# Fitting an antibody to a charged and nonpolar surface

A surface that mixes charged and nonpolar side chains sets a binder competing tasks: it must cover the oily patches while giving a partner to each polar group it separates from water. The HTH arsR-type domain-containing protein from Bacillus presents such a site, spread over helices and loops, and the binder here is an antibody Fv.

Target sequence: MTNVFYMELNDLNHELERSAEILRVLAHPVRLQIVHQLVRKQTLNVTELQQILTLPQSTVSQHLHKMRNHKVLSHERKGTEVFYRVDDKQVKQALYVLMG

Starting design: VH: EVQLVQSGAEVKKPGESLKISCKGSGYSISRYTTGWVRQMPGEGLEWLGIIHPVLGYKKYSPSFQGQVTISVDKSINTAYLHWSSLKASDTAMYFCARDLENFFSEGGGGDVFSPWGQGTLVTVSS VL: EIQMTQSPSTLSASVGDRVTITCRASQSIRSYLAWYQQKPGKAPKLLIYKASSLQSGVPSRFSASGSGTEFTLTISGLQPDDFATYYCQQYFIDILAFGQGTKVEIK

All structures, and all gains, losses and ties described below, are estimates from computation, not measurements. Numbering is sequential along each chain. Antibody residues are marked heavy or light, and unmarked residues belong to the target. Each variant is built from and compared with the incumbent, the best design so far.

## Variant 1

Changing heavy phenylalanine 104 to threonine, light tyrosine 91 to phenylalanine and light isoleucine 93 to valine is predicted to be deleterious. In the third heavy loop, Phe104 covers Leu95, Tyr96 and Gly100, whereas the smaller, polar threonine reaches only Tyr96. Light residue 91 loses its backbone hydrogen bond to Lys41, and light residue 93 trades Glu48 for Gln51. Reduced nonpolar coverage may contribute.

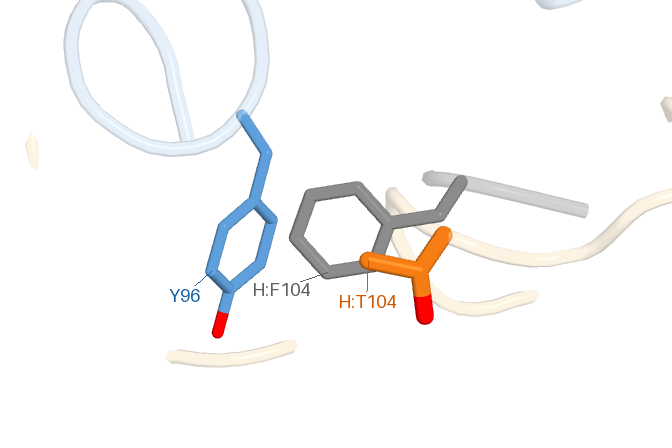
Heavy phenylalanine 104 to threonine near Tyr96, superposed on the new pose, with the old side chain gray, the new orange and target residues blue. Throughout, dashed lines are the polar contacts of just the one model drawn; the text follows the consensus of the predictions, so the two can differ.

## Variant 2

Heavy aspartate 99 to arginine with light aspartate 94 to arginine is expected to reduce affinity sharply. No reliable pose emerges. Heavy Asp99 forms a salt bridge with Arg40 in the incumbent, so reversing its charge plausibly introduces repulsion.

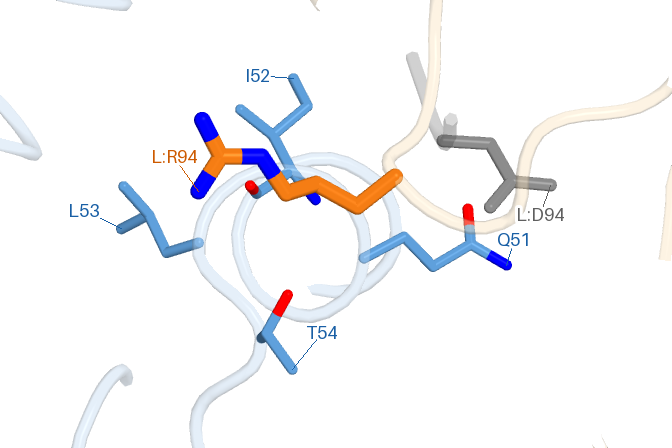
Light aspartate 94 to arginine beside Gln51, Ile52, Leu53 and Thr54.

## Variant 3

Heavy phenylalanine 103 to tyrosine, light arginine 30 to lysine and light phenylalanine 92 to leucine are together predicted to be neutral. Lysine preserves the salt bridge to Glu48, and leucine the backbone bond to Lys41. Heavy residue 103 loses Met99 and its bond to His36, but a new hydrogen bond from light Gln27 to Gln51 may compensate. The incumbent stays.

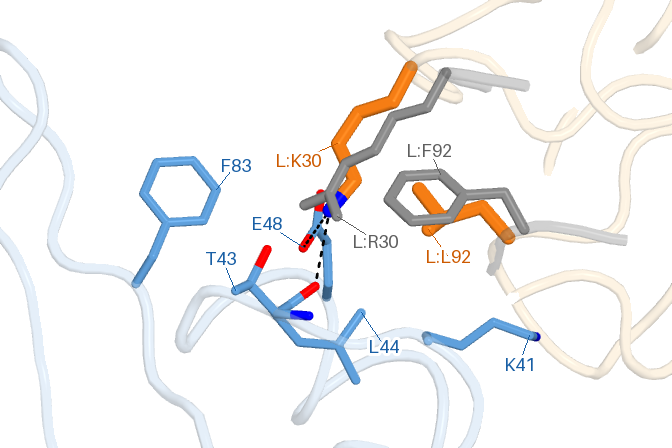
Light arginine 30 to lysine and phenylalanine 92 to leucine near Lys41, Thr43, Leu44 and Glu48.

## Variant 4

With heavy histidine 52 to tyrosine, heavy glycine 110 to serine and light tyrosine 32 to phenylalanine, the design is a poorer predicted binder. Light Phe32 still lies against Lys41 but lacks the hydroxyl that bonds to its backbone. Both heavy positions only graze the target, yet the salt bridge between heavy Asp99 and Arg40 also disappears.

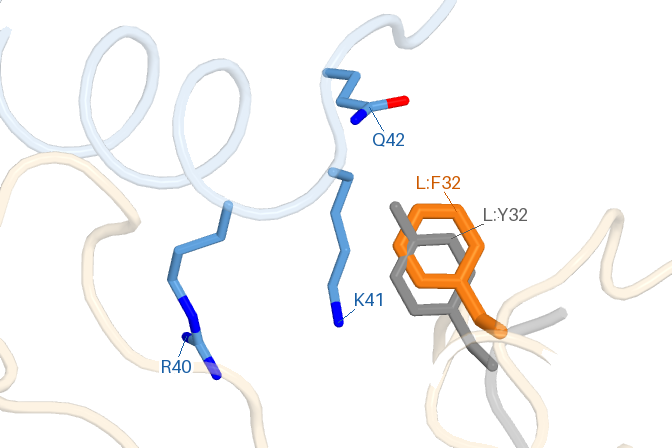
Light tyrosine 32 to phenylalanine near Arg40, Lys41 and Gln42.

## Variant 5

Heavy leucine 55 to isoleucine, aspartate 99 to glycine and serine 105 to asparagine are predicted to diminish binding. In the second heavy loop, Leu55 spans Gln33, His36 and Met99, while the differently branched isoleucine retains only Met99. Heavy Gly99 cannot pair with Arg40, and bonds from heavy Asp111 and light Tyr32 to Lys41 also lapse.

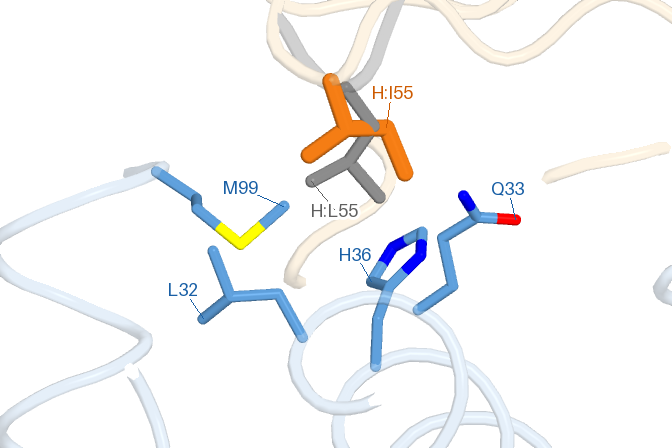
Heavy leucine 55 to isoleucine near Leu32, Gln33, His36 and Met99.

## Variant 6

Combining heavy lysine 59 to phenylalanine, heavy phenylalanine 103 to tyrosine and light aspartate 94 to phenylalanine is far inferior by the score. The pose is uncertain. Heavy Tyr103 was tolerated earlier, so suspicion falls on the other new rings, both replacing charged residues near Gln51.

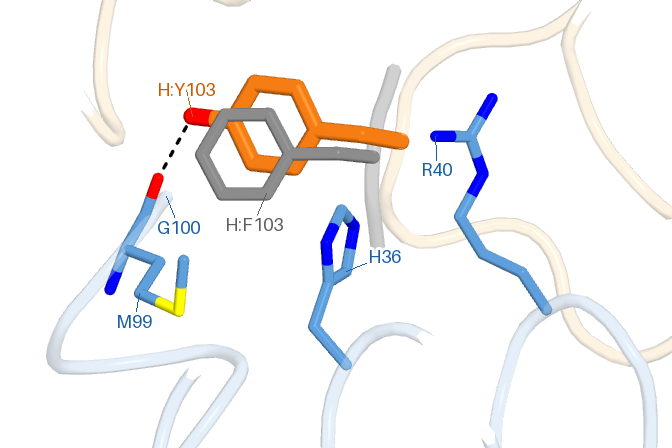
Heavy phenylalanine 103 to tyrosine near His36, Arg40, Met99 and Gly100.

## Variant 7

Heavy arginine 31 to glycine, phenylalanine 104 to aspartate and aspartate 111 to serine are predicted to be strongly deleterious. No dependable pose results, but the chemistry suggests why. Aspartate brings charge to the Leu95 and Tyr96 patch, serine cannot form salt bridges with Arg40 and Lys41, and glycine removes a side chain that rests on Gly100.

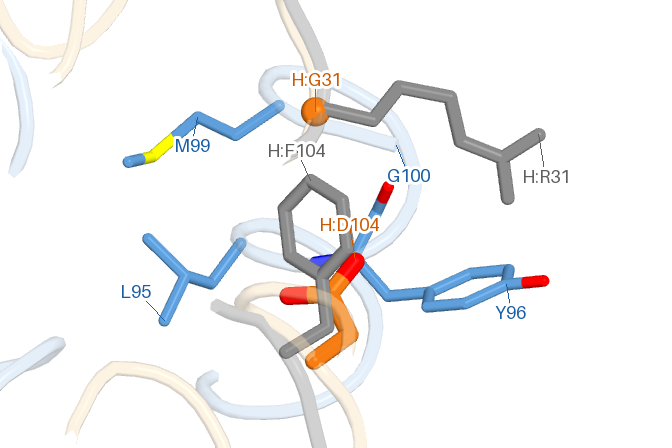
Heavy phenylalanine 104 to aspartate and arginine 31 to glycine, placed on the earlier pose near Leu95, Tyr96, Met99 and Gly100.

## Variant 8

Heavy glycine 110 to serine with light aspartate 94 to glutamate is expected to reduce affinity. The original residues make only marginal contact and the new pose is unreliable, so contacts offer no explanation. The heavy loop may need glycine's backbone freedom.

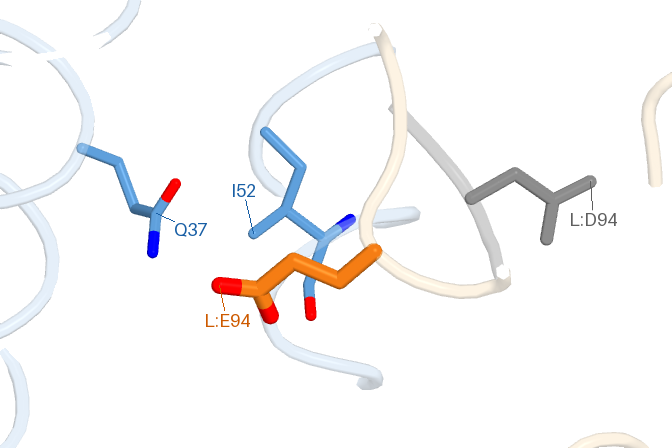
Light aspartate 94 to glutamate, placed on the earlier pose near Gln37 and Ile52.

## Variant 9

Heavy arginine 31 to glutamate, light serine 31 to glutamate and light isoleucine 93 to leucine yield a much poorer predicted binder. Its placement is unresolved. Heavy Arg31 and light Ile93 originally touch Gly100 and the Glu48–Ile52 region, respectively. The added negative charges are chemically the more drastic changes, though none is isolated.

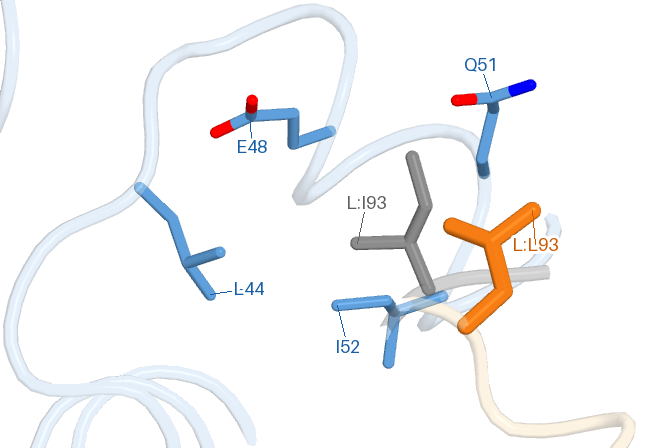
Light isoleucine 93 to leucine near Leu44, Glu48, Gln51 and Ile52.

## Variant 10

Heavy phenylalanine 104 to leucine plus glycine 110 to aspartate is predicted to diminish binding greatly. No trustworthy pose is found. Leucine stays nonpolar, and aspartate might seem suited to nearby Arg40 and Lys41, but losing glycine could distort the loop.

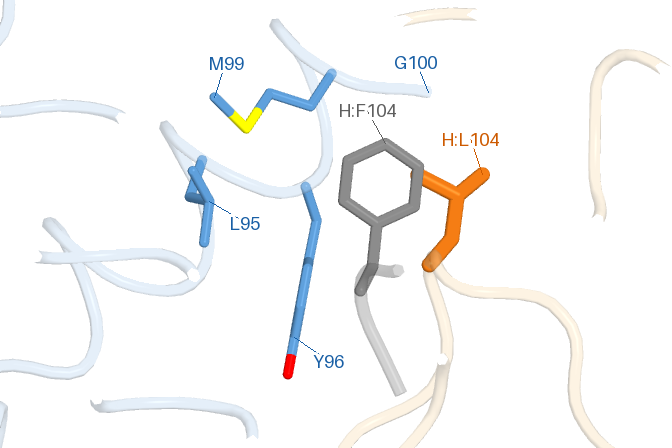
Heavy phenylalanine 104 to leucine near Leu95, Tyr96, Met99 and Gly100.

## Variant 11

Heavy lysine 59 to threonine, heavy asparagine 102 to aspartate and light tyrosine 91 to tryptophan leave the score essentially unchanged. Threonine gives up lysine's bonds to the backbone of Gln51 and Ile52, while the backbone of heavy Asp102 gains one to Arg40. Light Trp91 keeps its backbone bond to Lys41. Gains and losses may cancel, and the starting design remains the incumbent.

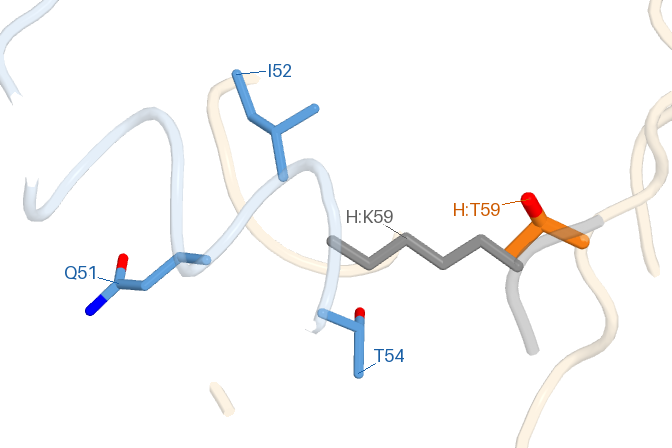
Heavy lysine 59 to threonine near Gln51, Ile52 and Thr54.

## Variant 12

Heavy tyrosine 57 to leucine, heavy phenylalanine 104 to valine and light aspartate 94 to proline are predicted to boost binding. Heavy Leu57 keeps contact with Gln33. Despite its smaller size, heavy Val104 retains Leu95, Tyr96 and Gly100 and adds Met99. Light Pro94 settles against Ile52, where aspartate only brushed Gln51. Closer nonpolar fit may outweigh the lost salt bridge between heavy Asp111 and Lys41. All three substitutions enter the new incumbent.

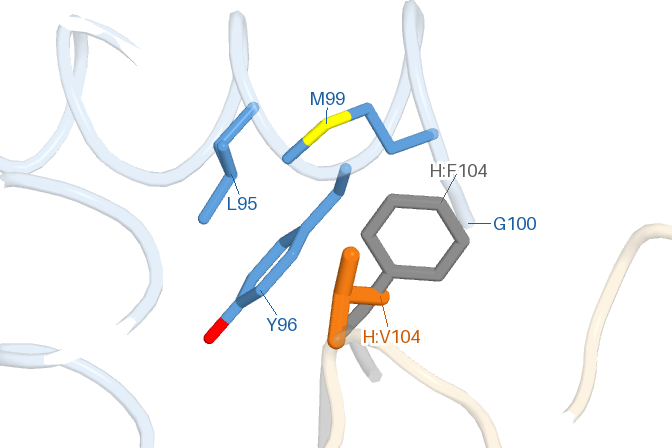
Heavy phenylalanine 104 to valine near Leu95, Tyr96, Met99 and Gly100.

## Variant 13

Heavy valine 54 to aspartate with glycine 110 to tyrosine is far inferior by the score. The original residues lie at the fringes of Leu98 and Arg40, respectively. Without a reliable pose, charge near a nonpolar residue and bulk in the glycine-rich loop are both possible causes.

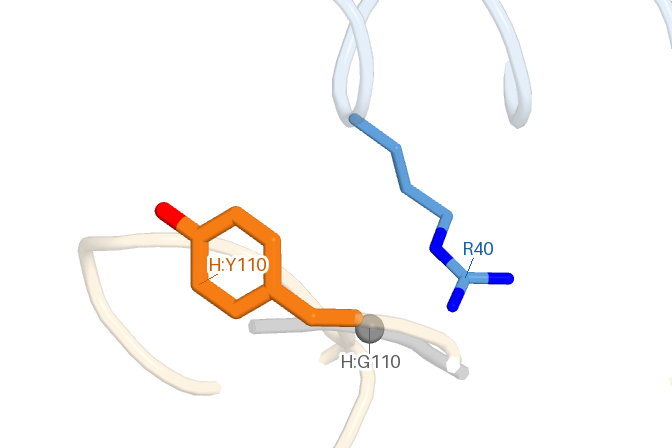
Heavy glycine 110 to tyrosine beside Arg40.

## Variant 14

Heavy arginine 31 to asparagine and glutamate 106 to tryptophan are expected to reduce affinity substantially. Asparagine loses arginine's hold on Gly100. Heavy Glu106 contacts Val39, forms a salt bridge with Lys92 and hydrogen bonds to Tyr96, whereas tryptophan merely leans on Lys92. A large ring seems a poor replacement for these polar bonds.

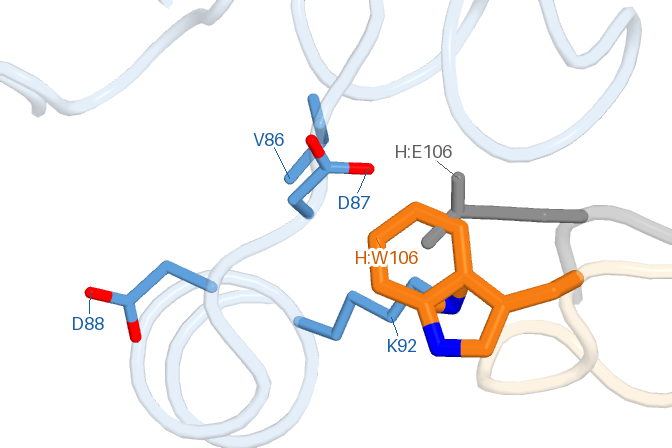
Heavy glutamate 106 to tryptophan, superposed on the new pose near Val86, Asp87, Asp88 and Lys92.

## Variant 15

Heavy histidine 52 to asparagine, lysine 59 to alanine and glycine 110 to valine make a much poorer predicted binder. The pose is again uncertain. Alanine cannot bond to the Ile52 backbone, but a variant lacking that bond was neutral earlier. Valine's restriction of the loop is a likelier cause, although heavy Asn52 cannot be excluded.

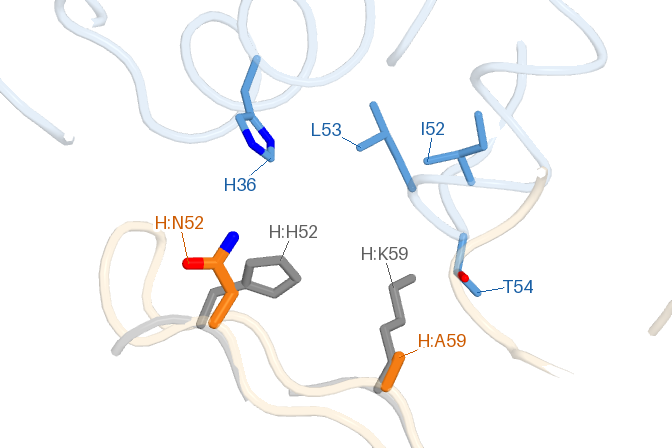
Heavy lysine 59 to alanine and histidine 52 to asparagine, placed on the earlier pose near His36, Ile52, Leu53 and Thr54.

## Variant 16

Changing heavy glycine 110, light tyrosine 32 and light proline 94 each to tryptophan is predicted to be strongly deleterious. The rings do reach Arg40, Lys41 and Ile52, respectively, and light Trp94 bonds to the Gln51 backbone. However, heavy Val104 loses Met99 and Gly100, and heavy Phe103 loses its backbone bond to Arg40. Added bulk appears to disturb the existing fit.

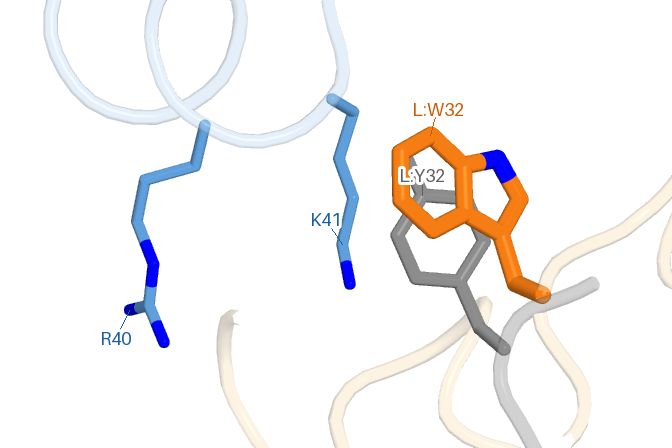
Light tyrosine 32 to tryptophan near Arg40 and Lys41.

## Variant 17

Heavy asparagine 102 to glutamine with light isoleucine 93 to leucine is expected to enhance affinity. Heavy Gln102 stays peripheral to Arg40, while light Leu93 extends contact from Gln51 to Ile52, a plausible source of the gain. This leucine also appeared in variant 9, so that result may reflect its companions or background. Both substitutions are carried forward.

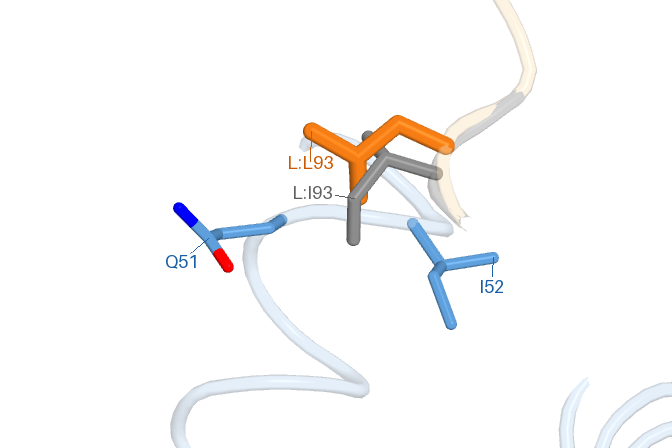
Light isoleucine 93 to leucine against Gln51 and Ile52.

## Variant 18

Heavy aspartate 99 to threonine, leucine 100 to lysine and serine 105 to threonine are together predicted to be beneficial. None of the new residues engages the target firmly, and the salt bridge from heavy residue 99 to Arg40 is lost. Instead, heavy Gly107 forms a backbone-to-backbone hydrogen bond with Val39, and heavy Gly108 and Gly109 do so with Arg40. The substitutions probably act through loop shape, and all are retained.

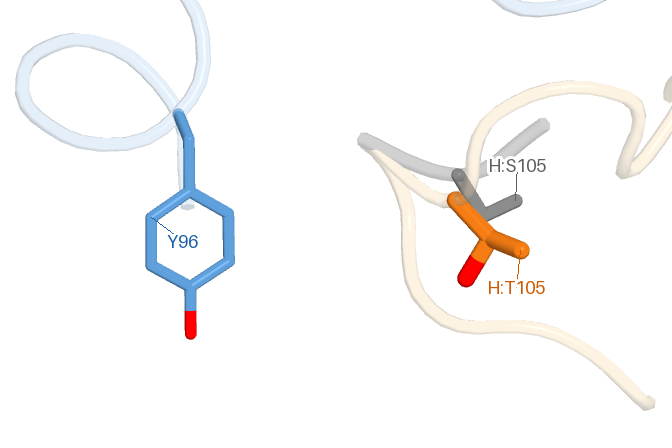
Heavy serine 105 to threonine, shown with Tyr96.

## What the target asks of a binder

The best design combines variants 12, 17 and 18. It is far superior to the start by the score, and its interface is predicted with confidence.

Final design: VH: EVQLVQSGAEVKKPGESLKISCKGSGYSISRYTTGWVRQMPGEGLEWLGIIHPVLGLKKYSPSFQGQVTISVDKSINTAYLHWSSLKASDTAMYFCARTKEQFVTEGGGGDVFSPWGQGTLVTVSS VL: EIQMTQSPSTLSASVGDRVTITCRASQSIRSYLAWYQQKPGKAPKLLIYKASSLQSGVPSRFSASGSGTEFTLTISGLQPDDFATYYCQQYFLPILAFGQGTKVEIK

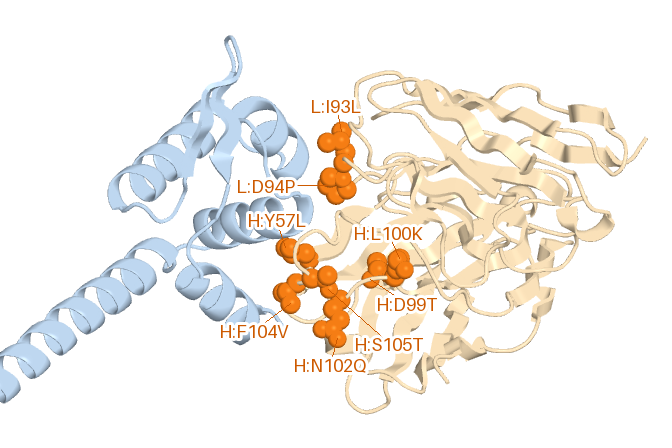
The final complex, with the target pale blue, the binder pale orange and side chains that differ from the start as orange spheres.

Because substitutions came in groups, individual preferences remain inferences. The predictions favor nonpolar cover for His36, Tyr96, Met99 and Gly100, supplied by heavy Leu55, Phe103 and the compact Val104. On the other side, light Leu93 and Pro94 provide modestly sized nonpolar partners for Ile52.

The favored charge pairs are heavy Glu106 with Lys92, heavy Asp111 with Arg40, and light Arg30, or perhaps lysine, with Glu48. Lys41 is held by the ring and hydroxyl of light Tyr32 and by light Phe92. Val39, Arg40 and Lys41 also take hydrogen bonds from the backbone of heavy glycines 107 to 110, an arrangement that appears to make the salt bridge from heavy Asp99 dispensable.

The predictions argue against replacing heavy Gly110 or Arg31, since every variant that does so fares worse. They also disfavor polar side chains at heavy position 104, a bulky ring in place of heavy Glu106, and large residues at light position 94.